Tuning a helical minibinder against a TfoX/Sxy family protein

The target was a TfoX/Sxy family protein from Bacteroidota. Its binding site was a set of methionine-rich strands, bordered by loops bearing both greasy and charged side chains.

Target sequence: MAYDELLADRLRDALNTRKTEYREMKMMGGLCFMVDDKMCIGIVKESLMARIDPEEEDDLLSKEGSKPMDFTGRPMKGYLFIESEGVDMDEDLDFWVEKCLDFNPKAKSSKKK

Starting minibinder, 72 residues long: SEEELKEILRKLKKLLERANKGEDPNIIERELLNIVRATHLFDILEEYPSDAMAMVIATLIFYIKKEKEKNQ

Here is the predicted structure of the unmutated complex.
């Protein structure tokens, strides 16, 4: 199993409560929630993958469980991994969902319609 | 070019298939590094964002970090 199904259900509930229109895409190794045909929030195994405003990244990295997404010292700005302790409470998950949804309209897309 | 991005994505997807089969994370890391260096991938993604590419790269990074933590 490539992603935590319980976390996925919690995400579905959070998005449905906000009446967000989204599409699920299973990716190799994870699950992605697409909003406005752009990646908004995802799950890789037990961790949340949050797409957030790069200008808020340093502040958001101070939150419990928040980790940068980097390789060889080169970060993918605007992408964070949130470990399970950072989404333990529904309130914590709601925080990340709102941050991702706030950024999503500003996010660049590889394909425009 | 879009043709270059599609080829890079194919290479990354094949590498992820190997990771999903449990291949040594050090080999996966080396192969990912070779792709990133040979194509200047992160520079390309800053100019031409791709959601599919970002997800595959994120999944590979996650695999490498977690599997290396299990070993030491």
């Amino acid at each position: 199993m490539a992603y935590d199904e319980l976390l996925a259900d919690r995400l579905r509930d959070a998005l449905n409560t906000r009446k967000t229109e989204y599409r699920e895409m299973k990716m190799m190794g994870g699950l992605c929630f697409m909003v406005d045909d752009k990646m908004c929030i995802g799950i890789v195994k037990e961790s949340l993958m949050a797409r957030i405003d790069p200008e808020e990244e340093d502040d958001l990295l101070s939150k419990e469980g928040s980790k940068p997404m980097d390789f060889t010292g080169r970060p993918m700005k605007g992408y964070l991994f949130i470990e399970s302790e950072g989404v333990d409470m529904d309130e914590d998950l709601d925080f990340w969902v709102e941050k991702c949804l706030d950024f999503n309209p500003k996010a660049k897309s590889s394909k425009k319609k | 070019s879009e043709e270059e991005l599609k080829e890079i994505l194919r290479k990354l997807k094949k590498l992820l298939e190997r990771a999903n089969k449990g291949e040594d994370p050090n080999i996966i890391e080396r192969e990912l590094l070779n792709i990133v260096r040979a194509t200047h991938l992160f520079d390309i993604l800053e100019e031409y964002p791709s959601d599919a590419m970002a997800m595959v790269i994120a999944t590979l990074i996650f695999y490498i970090k977690k599997e290396k933590e299990k070993n030491q």

All structures and effects on binding described here were predicted by computer, not measured in a laboratory.

In the starting model, the binder's helix 4 lay across the strands, helix 1 met target Met28, helix 2 gathered around target Phe71, and helix 3 reached target Arg74. Each step made one or more substitutions in the template, meaning the best binder so far, and was judged against it.

The first step combined A54I and F62Y in helix 4 and was favored by the calculation. Binder Ala54 had touched only target Tyr79, whereas isoleucine also reached Met39, Met49 and Met76. Binder Tyr62 stayed against target Val44 and Lys45 but left Phe81, and binder Asp51 lost its salt bridge to target Arg51. Fuller hydrophobic packing may have helped, though neither substitution was tested alone. Both entered the template.

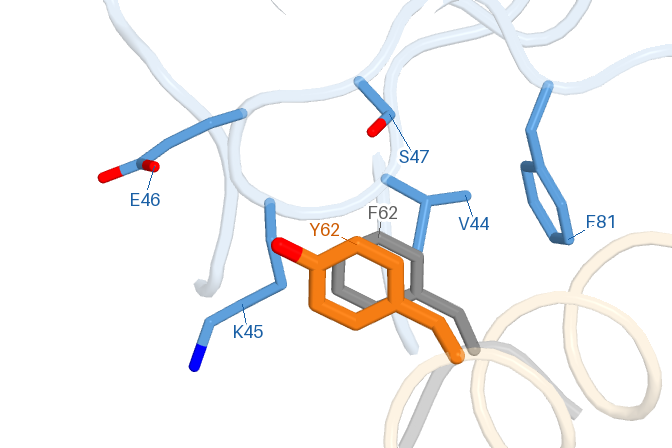
F62Y beside target Val44, Lys45, Glu46 and Phe81, with the old side chain gray, the new one orange and target residues blue. Each close-up shows one of several predicted models, with close polar atoms joined by dashes; the discussion ignores those that don't recur across predictions.

E29Y, in helix 2, had a neutral predicted effect. The glutamate had rested on target Phe71, and tyrosine extended that contact to Thr72. Covering more of this loop brought no evident benefit, so the template kept Glu29.

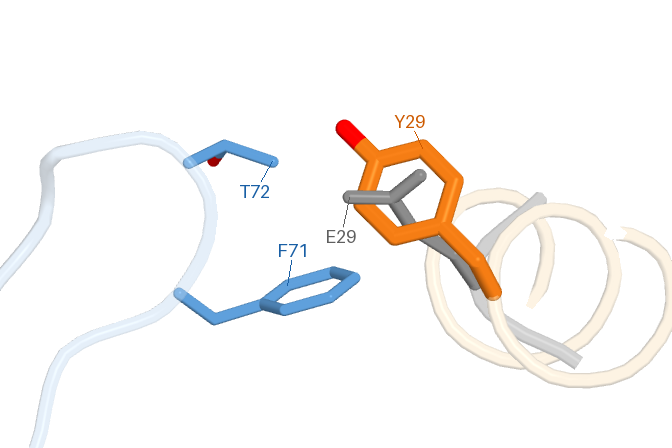
E29Y beside target Phe71 and Thr72.

Next came K13G in helix 1 with D51P in helix 4, and the predicted effect was positive. Glycine gave up most of the lysine's contact with target Met28. Proline kept the aspartate's contacts with target Met34 and Met39 and added Met27. A nonpolar ring plausibly suits these methionines better than a charge, and proline often fits at the start of a helix. The pair was carried forward.

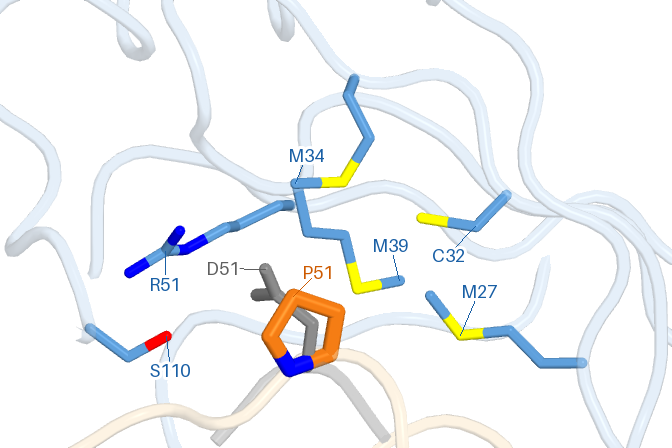
D51P among target Met27, Met34, Met39 and Arg51.

The calculation was indifferent to L16W in helix 1. Leucine already lay against target Met28, and the larger tryptophan also touched Gly29, while binder Thr59 lost contact with target Val44. Leu16 stayed in the template.

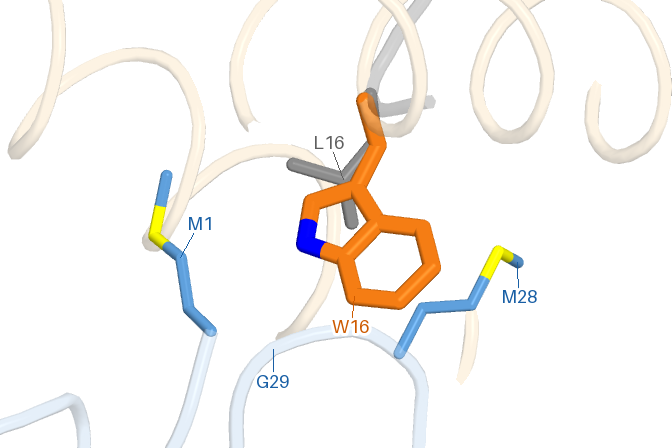
L16W near target Met1, Met28 and Gly29.

Pairing D43Y in helix 3 with Y62D in helix 4 also left the prediction about level. Binder position 43 lost its salt bridge to target Arg74, as did binder Lys66 to target Glu83. Binder Asp62 traded the tyrosine's hydrogen bond to target Glu46 for a salt bridge to Lys45, which may have offset the losses. Neither substitution was kept.

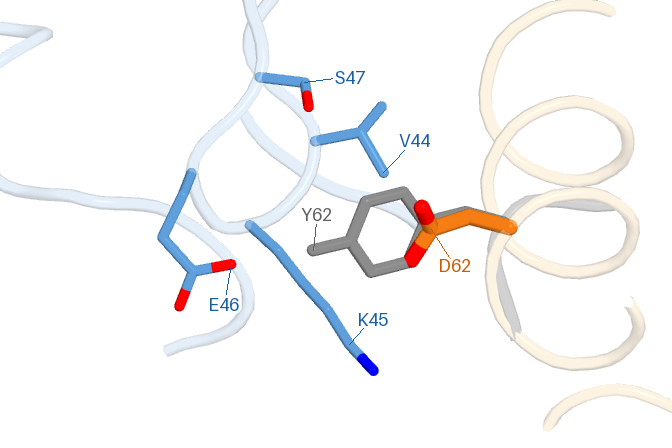
Y62D alongside target Val44, Lys45, Glu46 and Ser47.

L45G in helix 3 with I54E in helix 4 was disfavored by the calculation and dropped. Binder Glu54 formed a salt bridge to target Arg51 and a hydrogen bond to Tyr79, but lost the isoleucine's contact with Met49. Glycine removed a faint contact with target Met76, and binder Phe42 came away from target Phe71 and Arg74. Either burying a charge or loosening helix 3 with glycine could have outweighed the new bonds.

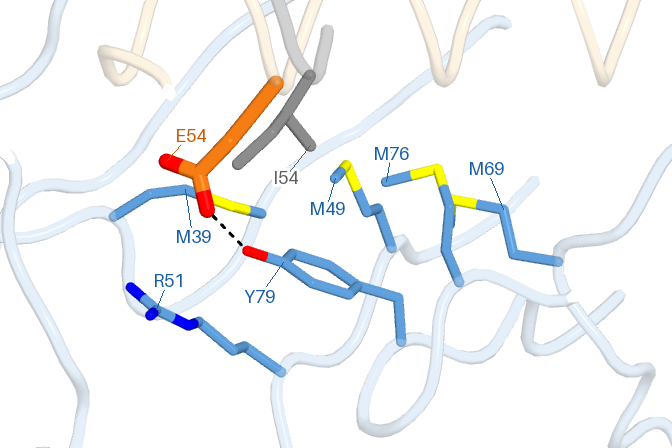
I54E among target Met39, Met49, Arg51 and Tyr79.

For L33F in helix 2, the predicted effect was neutral. Phenylalanine retained the leucine's contact with target Phe71 and added Thr72, much as binder Tyr29 had, and again the template was unchanged.

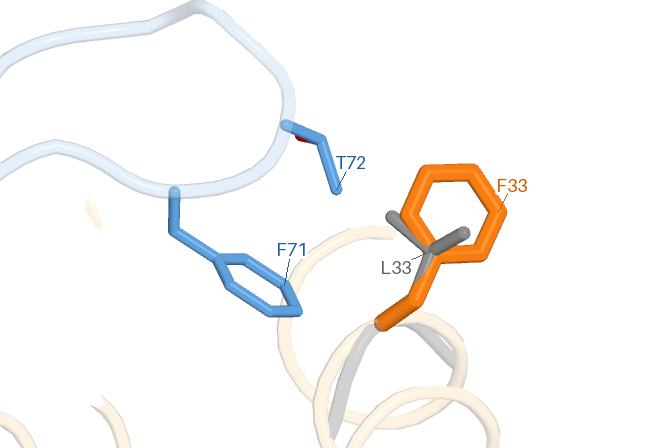
L33F next to target Phe71 and Thr72.

L16K in helix 1 and I64Y in helix 4 together had a negative predicted effect. Lysine still met target Met28, and tyrosine leaned on target Phe71, which isoleucine had only grazed. However, binder Thr59 lost its packing and backbone hydrogen bond at target Gly29. A charge beside this greasy loop may have disturbed the fit, although the tyrosine could also be responsible. Both were discarded.

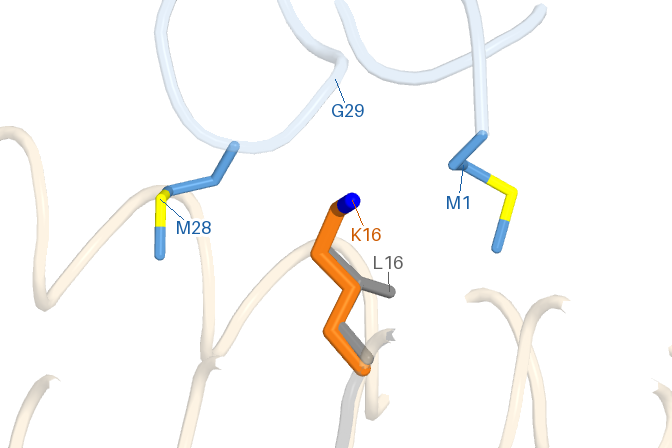
L16K near target Met1, Met28 and Gly29.

The calculation favored T59Q, a lone substitution in helix 4. Threonine had hydrogen-bonded to the backbone of target Gly29. Glutamine bonded instead to the backbone of Met27 and Gly30 while staying against Val44. Its longer reach and an amide that both donates and accepts hydrogen bonds probably suited this exposed backbone. Gln59 joined the template.

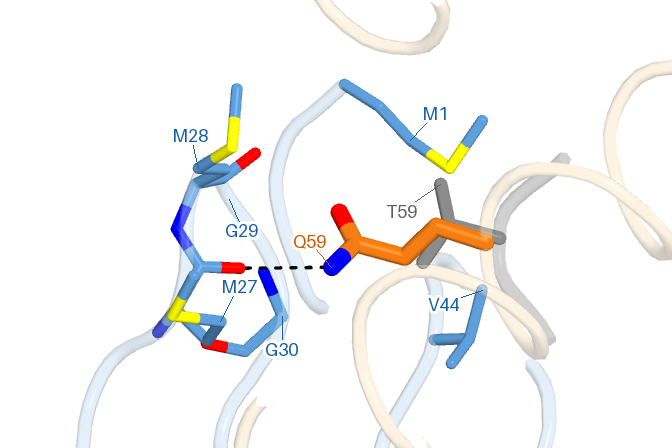
T59Q with target Met27, Met28, Gly29, Gly30 and Val44.

G13S in helix 1 plus I61Y in helix 4 was disfavored. Serine made firmer contact with target Met28 than glycine had. Tyrosine kept the isoleucine's contacts with target Asp70 and Phe71, added Met69 and Phe81, and bonded to the backbone of Pro68. Meanwhile binder Glu29 and Val36 lost target Phe71, suggesting that the bulky ring crowded its neighbors. The template stood.

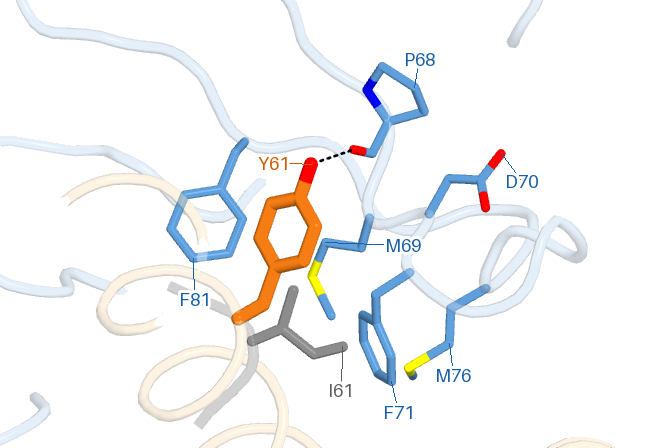
I61Y among target Pro68, Met69, Asp70, Phe71 and Phe81.

L45N in helix 3 with P51W in helix 4 made no appreciable difference to the calculation. Asparagine lost the leucine's light touch on target Met76. Tryptophan covered the same methionines as proline and spread to target Lys26, Met27 and Cys32, but binder Pro49 left target Lys108 and Ser109, and the salt bridge to target Arg74 disappeared. Gains and losses may have cancelled, and the pair was set aside.

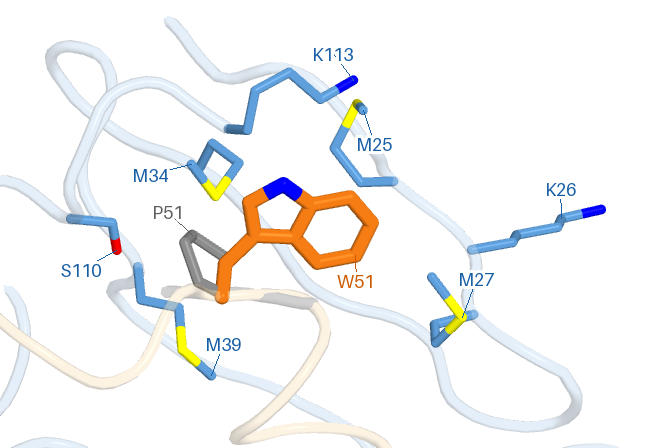
P51W against target Met25, Lys26, Met27, Met34 and Met39.

The predicted effect was positive for G13K in helix 1 combined with I54T and I57V in helix 4. The restored lysine lay along target Met27 and Met28, where glycine had offered almost nothing. Threonine held the isoleucine's contacts with target Met39 and Tyr79, and position 57 remained at the fringe, near target Met76. The gain could reflect the lysine's long hydrocarbon stem, an easier fit for the smaller side chains, or both. All three were adopted.

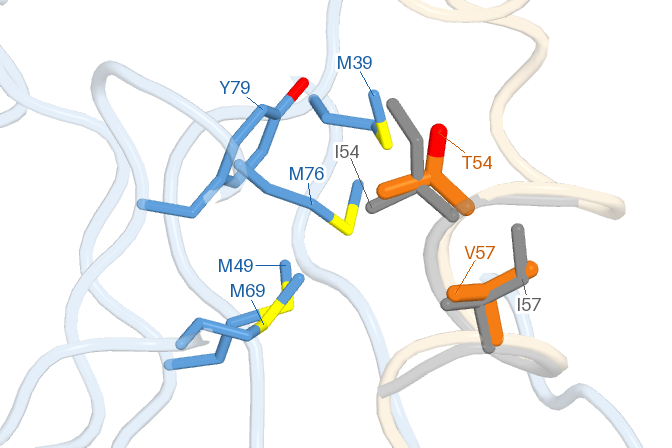
I54T and I57V with target Met39, Met49, Met69, Met76 and Tyr79.

A52M and T54V, both in helix 4, were disfavored by the calculation. Methionine settled against target Met27, which alanine had only brushed, and valine added target Met49 to the threonine's contacts. Yet binder Lys13 lost target Met27 and binder Pro51 lost target Met25. The new methionine may have competed for occupied space, but the contacts give no clear explanation. Neither was retained.

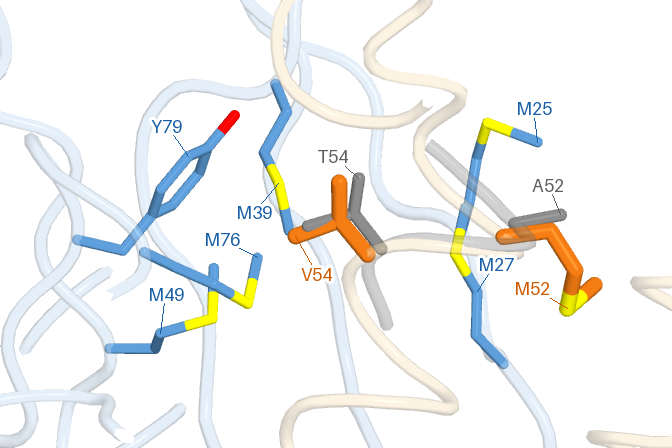
T54V and A52M with target Met25, Met27, Met39, Met49 and Tyr79.

Y48Q, in the loop before helix 4, together with Y62F had a neutral predicted effect. Glutamine lost a marginal contact with target Ser110. Phenylalanine kept target Val44, Lys45 and Phe81 but could not hydrogen-bond to Glu46, suggesting that the hydroxyl of binder Tyr62 mattered little. The template kept both tyrosines.

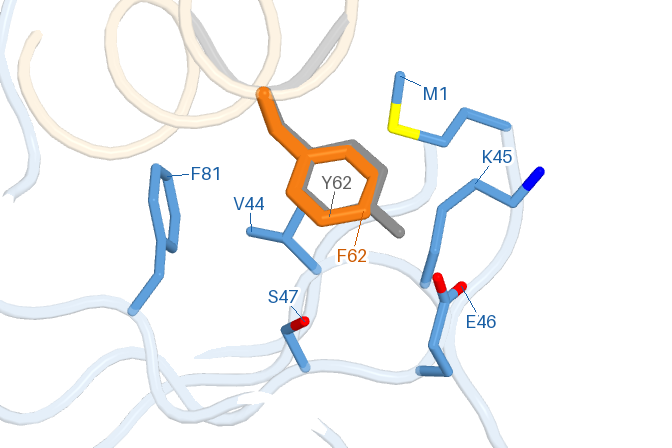
Y62F beside target Val44, Lys45, Glu46 and Phe81.

L16Y, E46M and Q59M, in helices 1, 3 and 4 respectively, were strongly disfavored. Tyrosine still met target Met28, and binder position 46 remained peripheral near target Lys108. Binder Met59 rested on target Met28 and Val44 but could not replace the glutamine's hydrogen bonds to the backbone of Met27, Gly29 and Gly30. Given the earlier T59Q result, that loss is the likeliest cause, though it was not isolated here. None was kept.

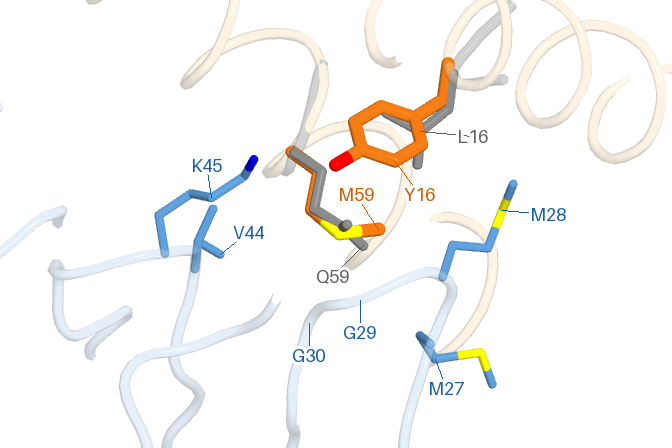
Q59M and L16Y around target Met27, Met28, Gly29, Gly30 and Val44.

E47D in helix 3 with P51D in helix 4 gave a negative predicted effect. Shortening binder Glu47 broke its salt bridge to target Lys108. Binder Asp51 gained a hydrogen bond to target Ser110 but put a charge against Met25, Met34 and Met39, where proline had been. Either change could account for the decline, and the template stayed as it was.

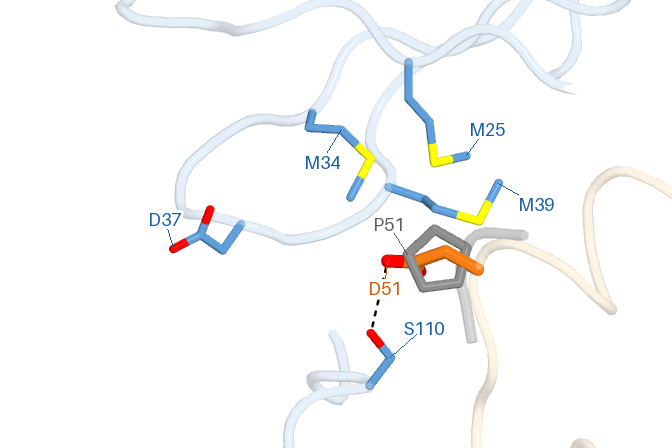
P51D among target Met25, Met34, Met39 and Ser110.

V36Y in helix 2 was neither favored nor disfavored. Tyrosine met target Phe71 as valine had, while binder Ile64 lost its contact with that ring, apparently an even exchange. Val36 remained in the binder.

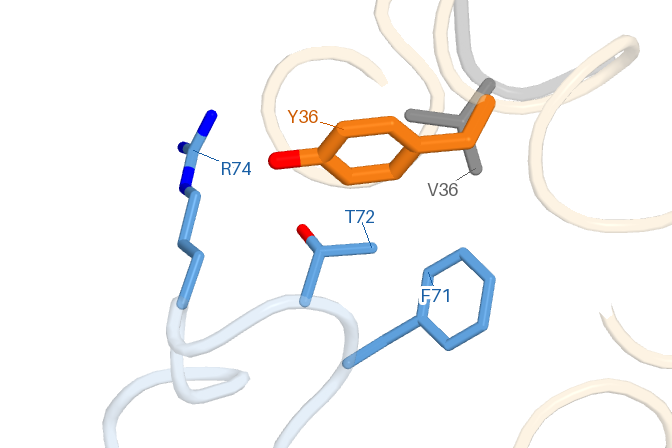
V36Y near target Phe71, Thr72 and Arg74.

The best design overall was the template formed by G13K, I54T and I57V. It differed from the start by D51P, A54T, I57V, T59Q and F62Y. The calculation favored it over the start by a wide margin and modelled its interface with confidence.

Final sequence: SEEELKEILRKLKKLLERANKGEDPNIIERELLNIVRATHLFDILEEYPSPAMTMVVAQLIYYIKKEKEKNQ

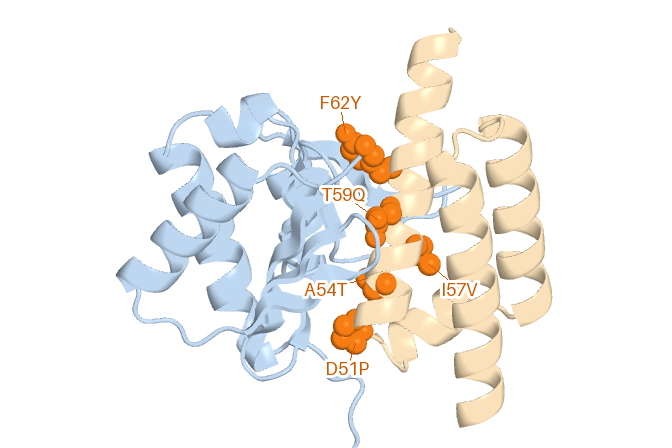
The whole final complex, with the target pale blue, the binder pale orange and side chains that differ from the start as orange spheres.

Against this target, the predictions favored a helix that laid mostly nonpolar side chains on the strands and offered hydrogen bonds to the backbone from target Met27 to Gly30. Glutamine at binder position 59 had the clearest support. Binder Pro51, Met55 and Ala58 covered the methionine-rich surface, with compact, uncharged Thr54 beside target Tyr79. Binder position 62 was more tolerant, with tyrosine, phenylalanine and aspartate appearing in comparable designs.

Around that helix, binder Lys13 and Leu16 held target Met28, while binder Leu32, Leu33, Val36, Phe42, Ile61 and Ile64 enclosed target Phe71. Salt bridges joined binder Glu47, Lys65 and Lys66 to target Lys108, Asp70 and Glu83, respectively. Larger aromatics at binder positions 16, 29, 33 and 36 brought no predicted gain. The changes to avoid, each seen only alongside other substitutions, were new charges at positions 16, 51 or 54, extra bulk at 52, 61 or 64, glycine at 45, a shorter acid at 47 and, above all, loss of the amide at 59.